User: The target is the ethanolamine utilization protein EutP from Halanaerobium, and the binder is a 70-residue minibinder.
Target sequence (possibly one domain of the protein): MKKAMLIGKSGSGKTTLIQLLSSEKIRYNKTQAMEYYPEFIDTPGEYIESRRYYNAIISSVDQCENMVLVQAATDHDSVFPPNFAKTFNQNILGVITKIDKDSAQIEQAEKILQRAGVNKIFKISSITKEGLAELKKYLKIK
Starting binder: MSEKERKKEEIKELVREIAEEYEDDPEYRKELYDWGEKQADRLDEDELRDMSFLLKLWLAEARKQRAERQ

A model of the two together, with the target as the first chain:
Amino acid sequence: MKKAMLIGKSGSGKTTLIQLLSSEKIRYNKTQAMEYYPEFIDTPGEYIESRRYYNAIISSVDQCENMVLVQAATDHDSVFPPNFAKTFNQNILGVITKIDKDSAQIEQAEKILQRAGVNKIFKISSITKEGLAELKKYLKIK
Amino acid sequence: MSEKERKKEEIKELVREIAEEYEDDPEYRKELYDWGEKQADRLDEDELRDMSFLLKLWLAEARKQRAERQ
């Protein structure tokens, strides 16, 4: 079982969050030092765009203990449908990122996640590390 | 038809398919259609691509759960 699938708009901070949460990292042993974080599934901020990747991610939902809906506090819009979270059997939580930014609208981001059906929400900054320890504890990450 | 317009059309179809899973909840169906139309008009192509993925993920899960009930 993987710790979580992270879902959210491109630029919401999913990749940075995965790096901060991960307890292990696998480097590819070839000509390029590419990094892989096996505990998490990042979803397509950047489709490359092969329908094959897309279908693989969709089929991976059952491999994850948690689904994490990620919303940047600096973003006014949501890609999350109303009550989206309530369809899944996985444990659902929200993460509001970029709460340290001057343009952050934390209450708006919280409402966006609540409309998507999320009740458990963490507020984090990757810069100040605010909220990260509580999130790690909740996800049972050392 | 532009790629953005193609993606908007795809989203409208996905919203319709998802709404079929909630035939007995007309208030939610209306909310879903209203949300889908508003977002399709407001979002740029990259955001529409993200939205389309989420809708496909949702539809796949909803159909799986319906099949498991039967």
Both the structures and the outcomes discussed here are computed, not measured. The first step makes two substitutions in the starting design: L to R at position 32 (helix 2) and W to R at position 58 (helix 3). How does the pair fare?

Model: It is predicted to destabilize the complex by a wide margin, so the starting design remains the running best. There, the binder's W58 lies against the target's P81, F84 and T87 and hydrogen-bonds to T87, while L32 has no steady contact. With both arginines, the model finds no placement it trusts, so no new contacts can be read. A likely reason is that a charged side chain suits the largely greasy surface under position 58 poorly, though the pair doesn't separate the two changes.

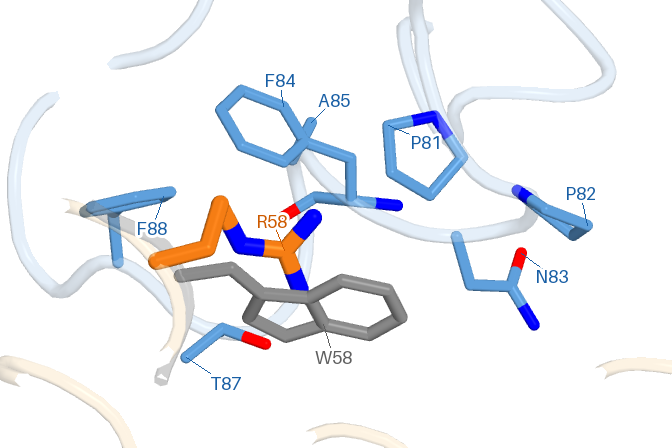
W58R, with the variant laid onto the earlier design's pose: old side chain gray, new one orange, and the target's P81, F84 and T87 among the residues in blue. Throughout, dashed lines are the polar contacts of just the one model drawn; a bond that most other predictions lack is treated as absent in the text.

User: Still on the starting design, take K to H at position 56 and A to K at position 62, both in helix 3. What happens?

Model: The pair outperforms the starting design in silico and becomes the running best. K56 packed on the target's Y54, whereas H56 only grazes Y54 and I58. At 62, alanine hardly met T87, and the lysine now packs on it. Nearby, L32 gains packing on P82, while Q39 loses a hydrogen bond to the backbone of S78. The longer side chain at 62 may account for some of the gain, but the two changes were not tested apart.

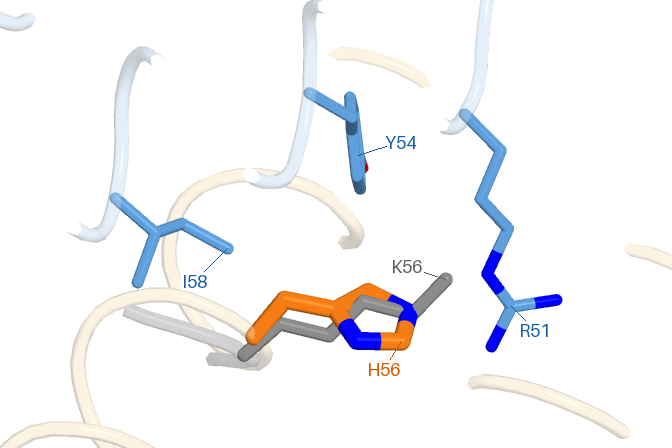
K56H beside the target's R51, Y54 and I58.

User: On this running best, the step is L to F at position 54 and E to L at position 61, again in helix 3. Does the larger, greasier pair pay off?

Model: No, it underperforms in silico and is not kept. L54 packs on the target's I7, V79, F80 and F84. F54 holds I7 and V79 and adds G8, but loses F80 and F84. L61 removes a negative charge from near D62 and adds packing on V61, keeping T87 and F88. Elsewhere, Y22 loses its hydrogen bond to T87 and L57 its packing on I58. Perhaps the bulkier ring fits less well at 54.

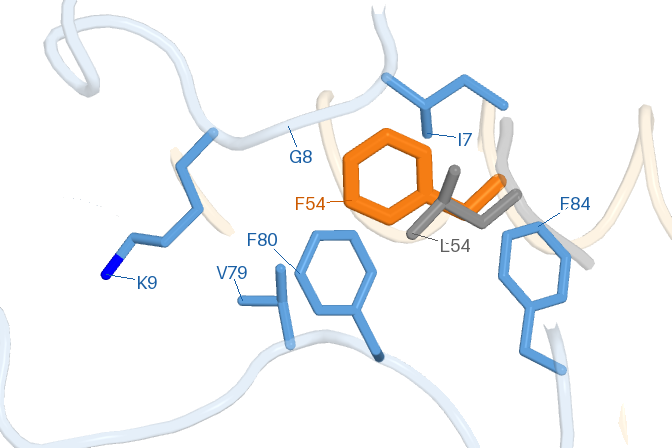
L54F near the target's I7, G8, V79, F80 and F84.

User: Position 54 again, now L to K, together with H to L at position 56. How does the running best respond?

Model: This substitution pair is computed to be strongly unfavorable, and the running best stands. The leucine's packing on I7, V79, F80 and F84 and the histidine's light touch on Y54 and I58 can't be compared with anything new, because the model no longer gives a confident placement. Setting a positive charge against the mostly greasy surroundings of position 54 is a plausible cause, though L56 came along with it.

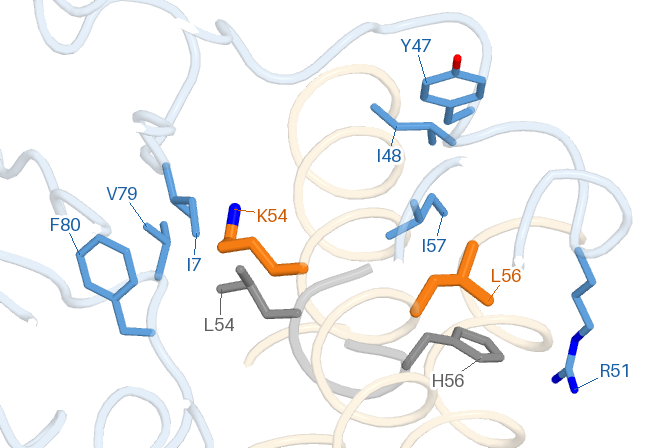
L54K and H56L, with the target's I7, I57, V79 and F80 among the residues drawn.

User: What about M to Y at position 51 with S to R at position 52, neighbors in helix 3?

Model: Together they are predicted to destabilize the complex, so neither is carried forward. M51 packs on the target's V79, and Y51 meets it only lightly. R52 does better for contacts than S52, which just brushed Y54: it hydrogen-bonds to the backbone of I48. Meanwhile L54 trades I7 for P81. It may be that the new hydrogen bond doesn't repay the weaker packing.

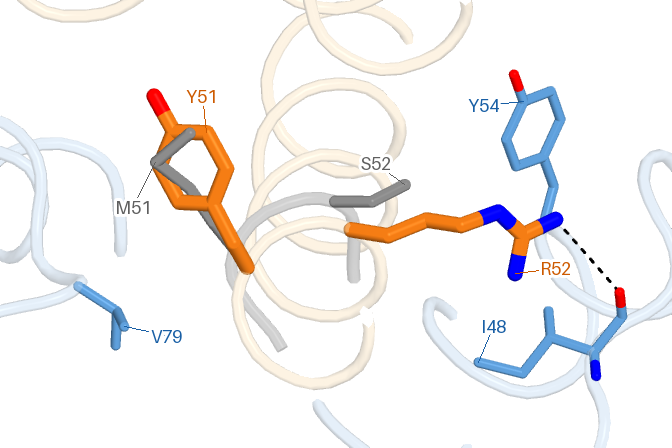
M51Y and S52R, with the target's I48, Y54 and V79.

User: The running best next takes W to E at position 35 in helix 2 and D to A at position 50 in helix 3. What is the effect?

Model: The effect is computed to be unfavorable, and large; the running best is unchanged. W35 sits on the target's F80, P81 and P82. In the variant the whole pose shifts, leaving E35 against I48 and E49, close to a like charge. D50 gives up its packing on K9 and S10 and its hydrogen bonds to S10, and A50 packs on Y54 instead. Losing a large aromatic and an acid near K9 would plausibly both hurt, but their shares can't be told apart.

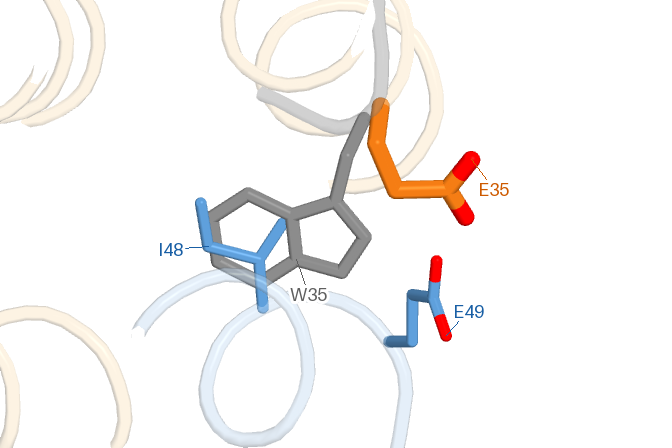
W35E beside the target's I48 and E49, with the old binder laid onto the new pose.

User: Now R to L at position 42 in helix 2, with L to F at position 54. Better or worse than the running best?

Model: Worse in the predictions, so R42 and L54 stay. R42 forms a salt bridge with the target's D77, and L42 has no steady contact. F54 this time keeps all of leucine's partners (I7, V79, F80 and F84) and adds G8. The contacts therefore point to the lost charge pairing as the more visible cost, although phenylalanine at 54 has now featured in two weaker pairs.

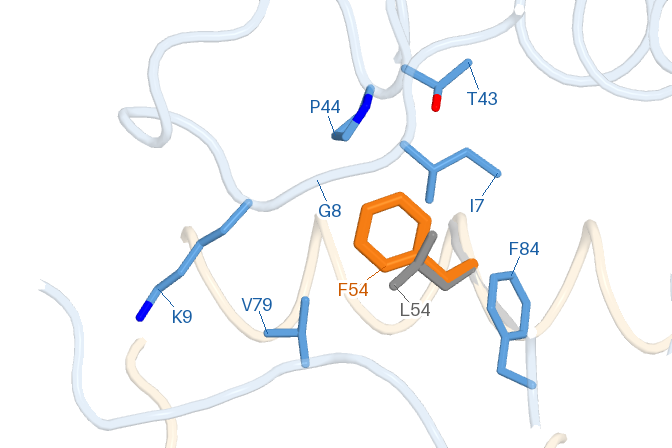
L54F, with the target's I7, G8, V79 and F84 among the residues drawn.

User: Consider Y to W at position 28 in helix 2 and E to G at position 61 in helix 3. Where does that land?

Model: It lands about level with the running best, which is kept. W28 still packs on the target's P82 and N83 but lacks tyrosine's hydrogen bond to the backbone of P82. G61 only skims I58, T87 and F88, where E61 packed on T87 and F88 while sitting near the like-charged D62. The pose also shifts, with E17 gaining a salt bridge to R51 and Y22 losing its hydrogen bond to T87. Gains and losses may simply offset each other.

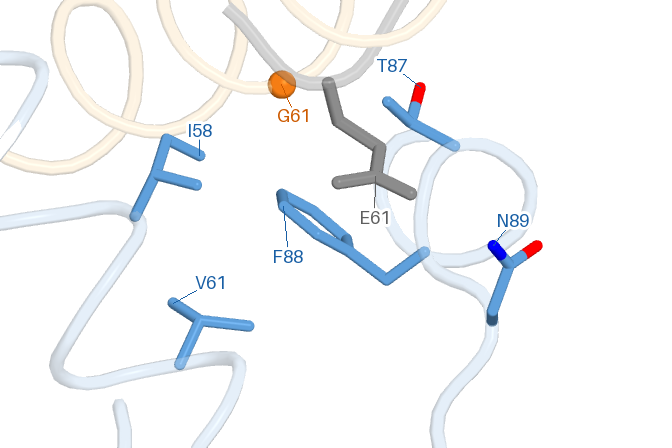
E61G near the target's I58, V61, T87 and F88.

User: Try L to V at position 54 and E to R at position 68, both in helix 3. What do the predictions say?

Model: The pair is predicted to stabilize the complex, and it becomes the running best. V54 keeps F80 and F84 but lets go of I7 and V79, and the binder's W35 now packs on V79. E68 had no steady contact, while R68 forms a salt bridge with the target's D62. Q39 also regains its hydrogen bond to the backbone of S78. Opposite charges meeting at 68 offer a sensible partial explanation, but valine's share is unknown.

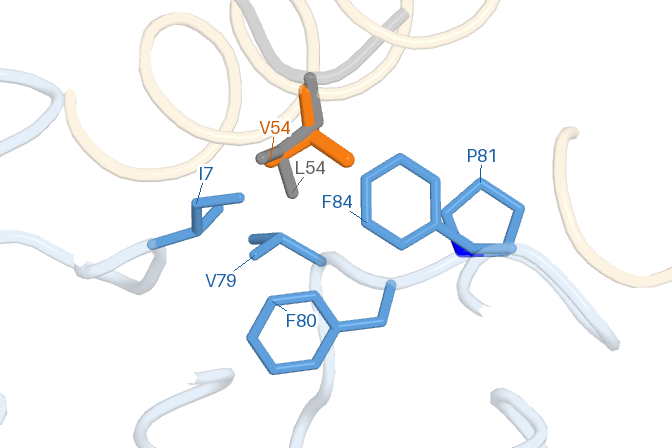
L54V, with the target's I7, V79, F80 and F84.

User: From the new running best, K goes to R at position 38 in helix 2 and V to N at position 54. How does it compare?

Model: It underperforms in silico and is set aside. Position 38 has no steady contact with either residue. V54 packs on F80 and F84; N54 keeps F84, drops F80 and hydrogen-bonds to the backbone of V79. L57 also loses its packing on I7. With one contact gained and others lost, the contacts don't settle why the balance tips this way.

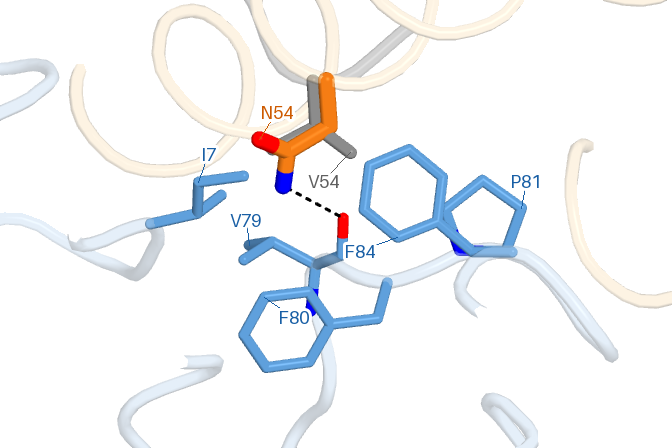
V54N near the target's V79, F80 and F84.

User: And V to R at position 54, with E to D at position 61?

Model: That is a large predicted loss, and the running best holds. V54's packing on F80 and F84 and E61's packing on T87 and F88 have no readable replacement, since the model offers no confident placement. As with lysine at 54, a positive charge facing mostly greasy neighbors is the likelier culprit, but D61 was present too.

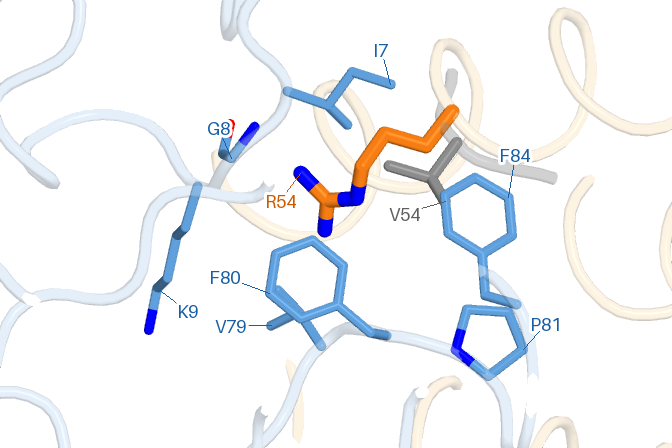
V54R, with the target's I7, V79, F80 and F84 among the residues drawn.

User: L to R at position 32 returns, this time with E to H at position 47 in helix 3. Does the running best change?

Model: It doesn't, as the pair is computed to be unfavorable. R32 hydrogen-bonds to the backbone of the target's P82, where L32 barely met P81 and P82, but Y28 loses its own hydrogen bond and packing at P82 and N83. E47 had a salt bridge with K9. H47 still packs on K9, and gains D77 and V79 along with packing and a hydrogen bond at D75. Losing the acid opposite K9 may outweigh those additions.

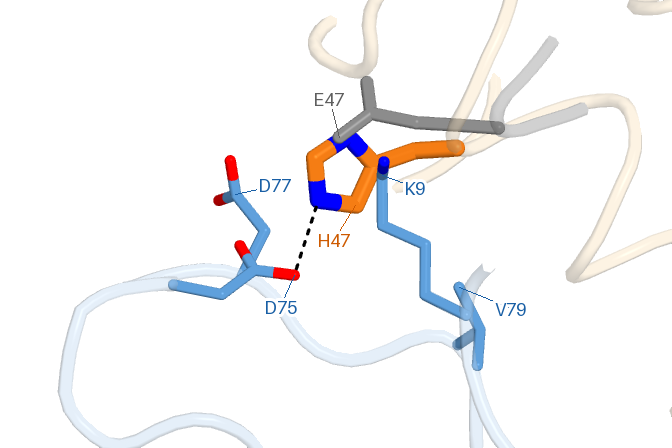
E47H among the target's K9, D75, D77 and V79.

User: In helix 2, take Q to S at position 39 and R to F at position 42. What follows?

Model: The pair is predicted to destabilize the complex severely, and is dropped. Q39 hydrogen-bonds to the backbone of S78 and R42 forms a salt bridge with D77; neither replacement makes a steady contact. The binder's E31 also loses a salt bridge with the target's R115. Serine is shorter than glutamine, and phenylalanine has no charge to offer D77, which fits the result without dividing the blame.

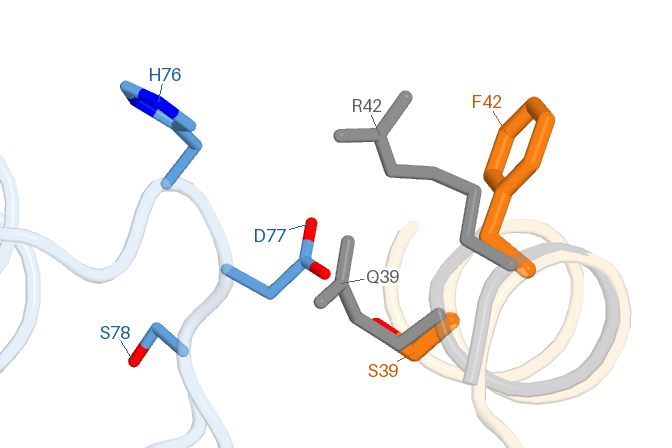
Q39S and R42F beside the target's H76, D77 and S78.

User: V to N at position 54 comes back, now paired with W to F at position 58. How does this version do?

Model: It outperforms the running best in silico and replaces it. N54 again hydrogen-bonds to the backbone of V79 and keeps F84 but not F80. F58 still packs on P81, F84 and T87, without tryptophan's hydrogen bond to T87. Around them, W35 gains R115, F53 gains I58 and L55 gains P81. Since N54 fell short alongside R38, the gain can't be credited to it alone; F58, or the combination, may matter.

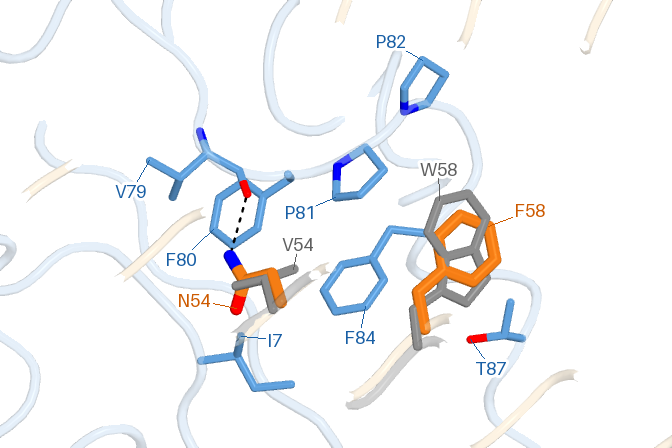
V54N and W58F, with the target's V79, P81, F84 and T87 among the residues drawn.

User: On that design, consider L to I at position 32 and K to Q at position 64 in helix 3. Any effect?

Model: Essentially none is predicted, and the running best stays. I32 touches P81 and P82 as lightly as L32 did. Q64 gives up lysine's salt bridge with D62 and just brushes I58 and D62. F53 loses packing on I58 and its backbone hydrogen bond to Y54, while K7 and E10 pick up contacts with the target's Y47. Those new contacts may compensate.

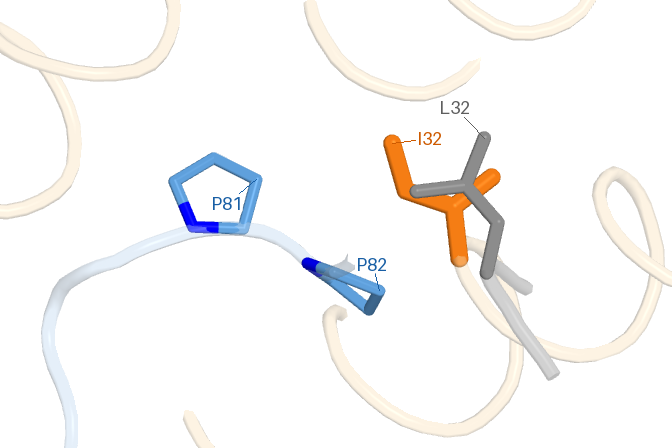
L32I beside the target's P81 and P82.

User: What do F to Y at position 53 and R to S at position 68, both in helix 3, do?

Model: They leave the prediction about where it was, so the running best is retained. F53 packs on T43, P44, Y54, I57 and I58, and its backbone hydrogen-bonds to Y54. Y53 keeps only T43 and adds I48. S68 loses a light touch on D62 and N89. In return, E17 forms a salt bridge with R51 and H56 a hydrogen bond with Y54, which might balance the books.

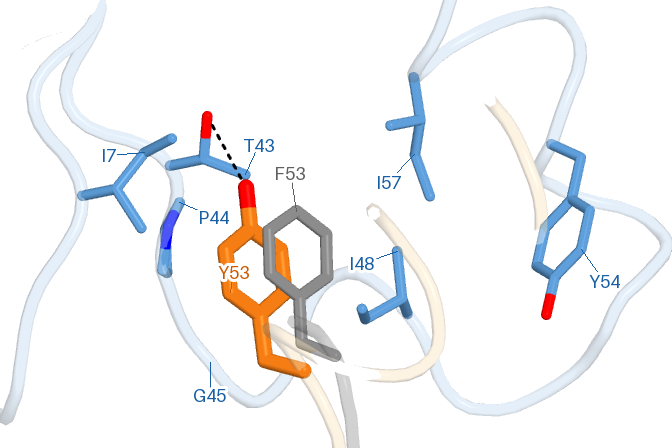
F53Y, with the target's T43, P44, I48, Y54 and I57 among the residues drawn.

User: Two aromatics change together here: W to Y at position 35 and F to Y at position 58. Is the pair favorable?

Model: It is computed to be unfavorable, and the running best remains. Y35 keeps F80, P81 and P82 and hydrogen-bonds to the backbone of V79, but loses packing on V79 and R115. Y58 has the same partners as F58: P81, F84 and T87. F53 also loses I58 and its backbone hydrogen bond to Y54. The smaller ring at 35 is one plausible cause, though Y58's added polarity can't be excluded.

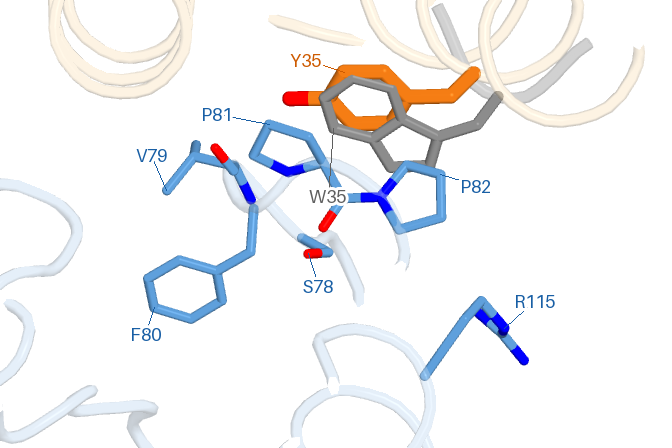
W35Y near the target's V79, F80, P81, P82 and R115.

User: How about E to D at position 61 with Q to Y at position 65, both in helix 3?

Model: The running best survives this one too: the pair is predicted to destabilize the complex. D61 keeps E61's packing on F88 but not on T87. Q65 hydrogen-bonds to the backbone of T87, and Y65 merely grazes N89. Both changes thus loosen the hold on T87, and the shorter acid at 61 may simply reach less far.

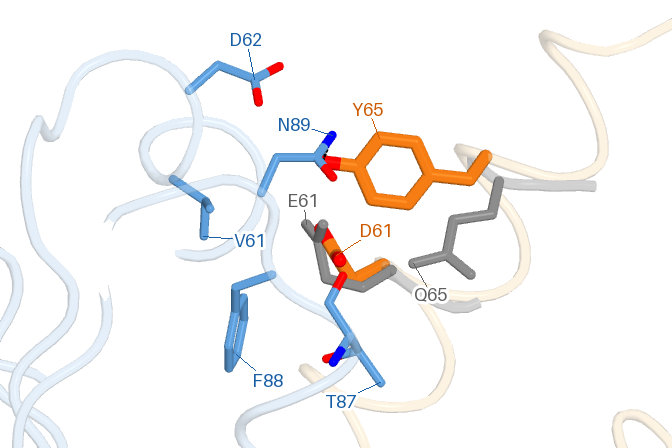
E61D and Q65Y, with the target's T87, F88 and N89 among the residues drawn.

User: In helix 2, Y goes to Q at position 28 and Q to L at position 39. What is the verdict?

Model: The pair underperforms in silico and isn't adopted. Y28 packs on P82 and N83 and hydrogen-bonds to the backbone of P82; Q28 only brushes N83. L39 packs on D77 but can't replace glutamine's hydrogen bond to the backbone of S78. W35 picks up that backbone, yet loses R115. Giving up an aromatic at 28 and a polar side chain at 39 plausibly both cost something.

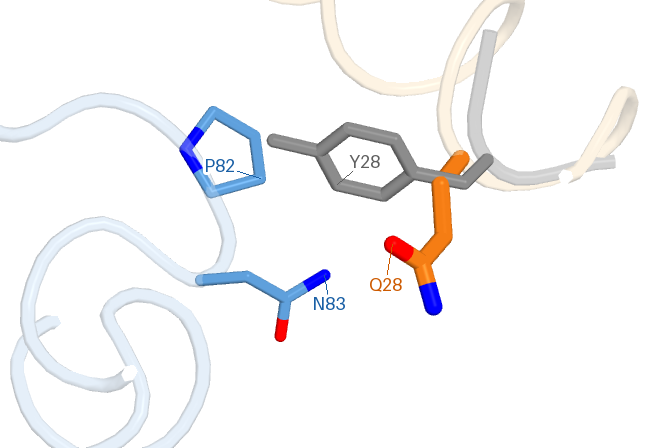
Y28Q beside the target's P82 and N83.

User: Which design stands at the end, and how does it compare with the start?

Model: The design carrying N54, H56, F58, K62 and R68 is the overall best, with a large predicted improvement over the start and a confidently modelled interface.
Final binder: MSEKERKKEEIKELVREIAEEYEDDPEYRKELYDWGEKQADRLDEDELRDMSFNLHLFLAEKRKQRARRQ

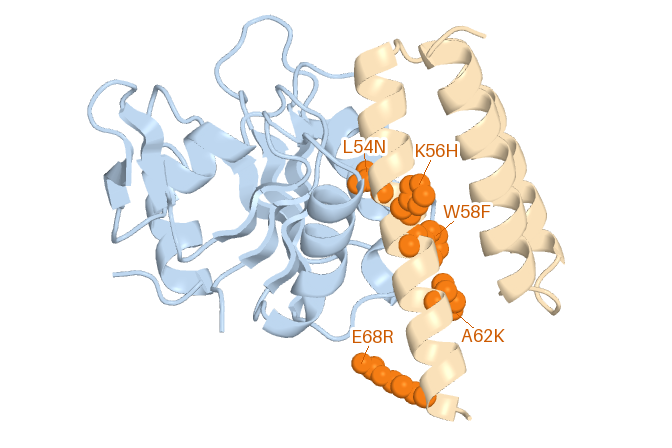
The whole final complex, target pale blue and binder pale orange, with the side chains that differ from the start as orange spheres.

User: So what does this target want from a binder?

Model: The predictions favor broad aromatics over the target's greasy stretch from V79 to F84. W35 and F58 carry much of it: arginine at 58 and glutamate at 35 each featured in a large loss, and the double tyrosine version was also weaker. Position 28 likewise seems to suit an aromatic, with tryptophan about level in its pair and glutamine in a losing one. F53 covers the patch around Y54 and I57, where tyrosine was tolerated.

Position 54 favors a modest, uncharged side chain. Phenylalanine sat in two weaker pairs, and lysine and arginine in two that lost a confident pose. Valine came with a gain, while asparagine's value seems to depend on its partner.

Around the greasy stretch, charge and polarity should match. The predictions favor a basic residue at 42 for D77, an acid at 47 for K9, an acid at 50 near K9 and S10, and glutamine at 39 and 65 for the backbones of S78 and T87. Basic residues at 64 and 68 suit D62, but look replaceable.

What to avoid is charge at 54 or 58, an acid at 35, and greasy replacements at 42. Most of these changes were made in pairs, so each lesson about a single position remains an inference.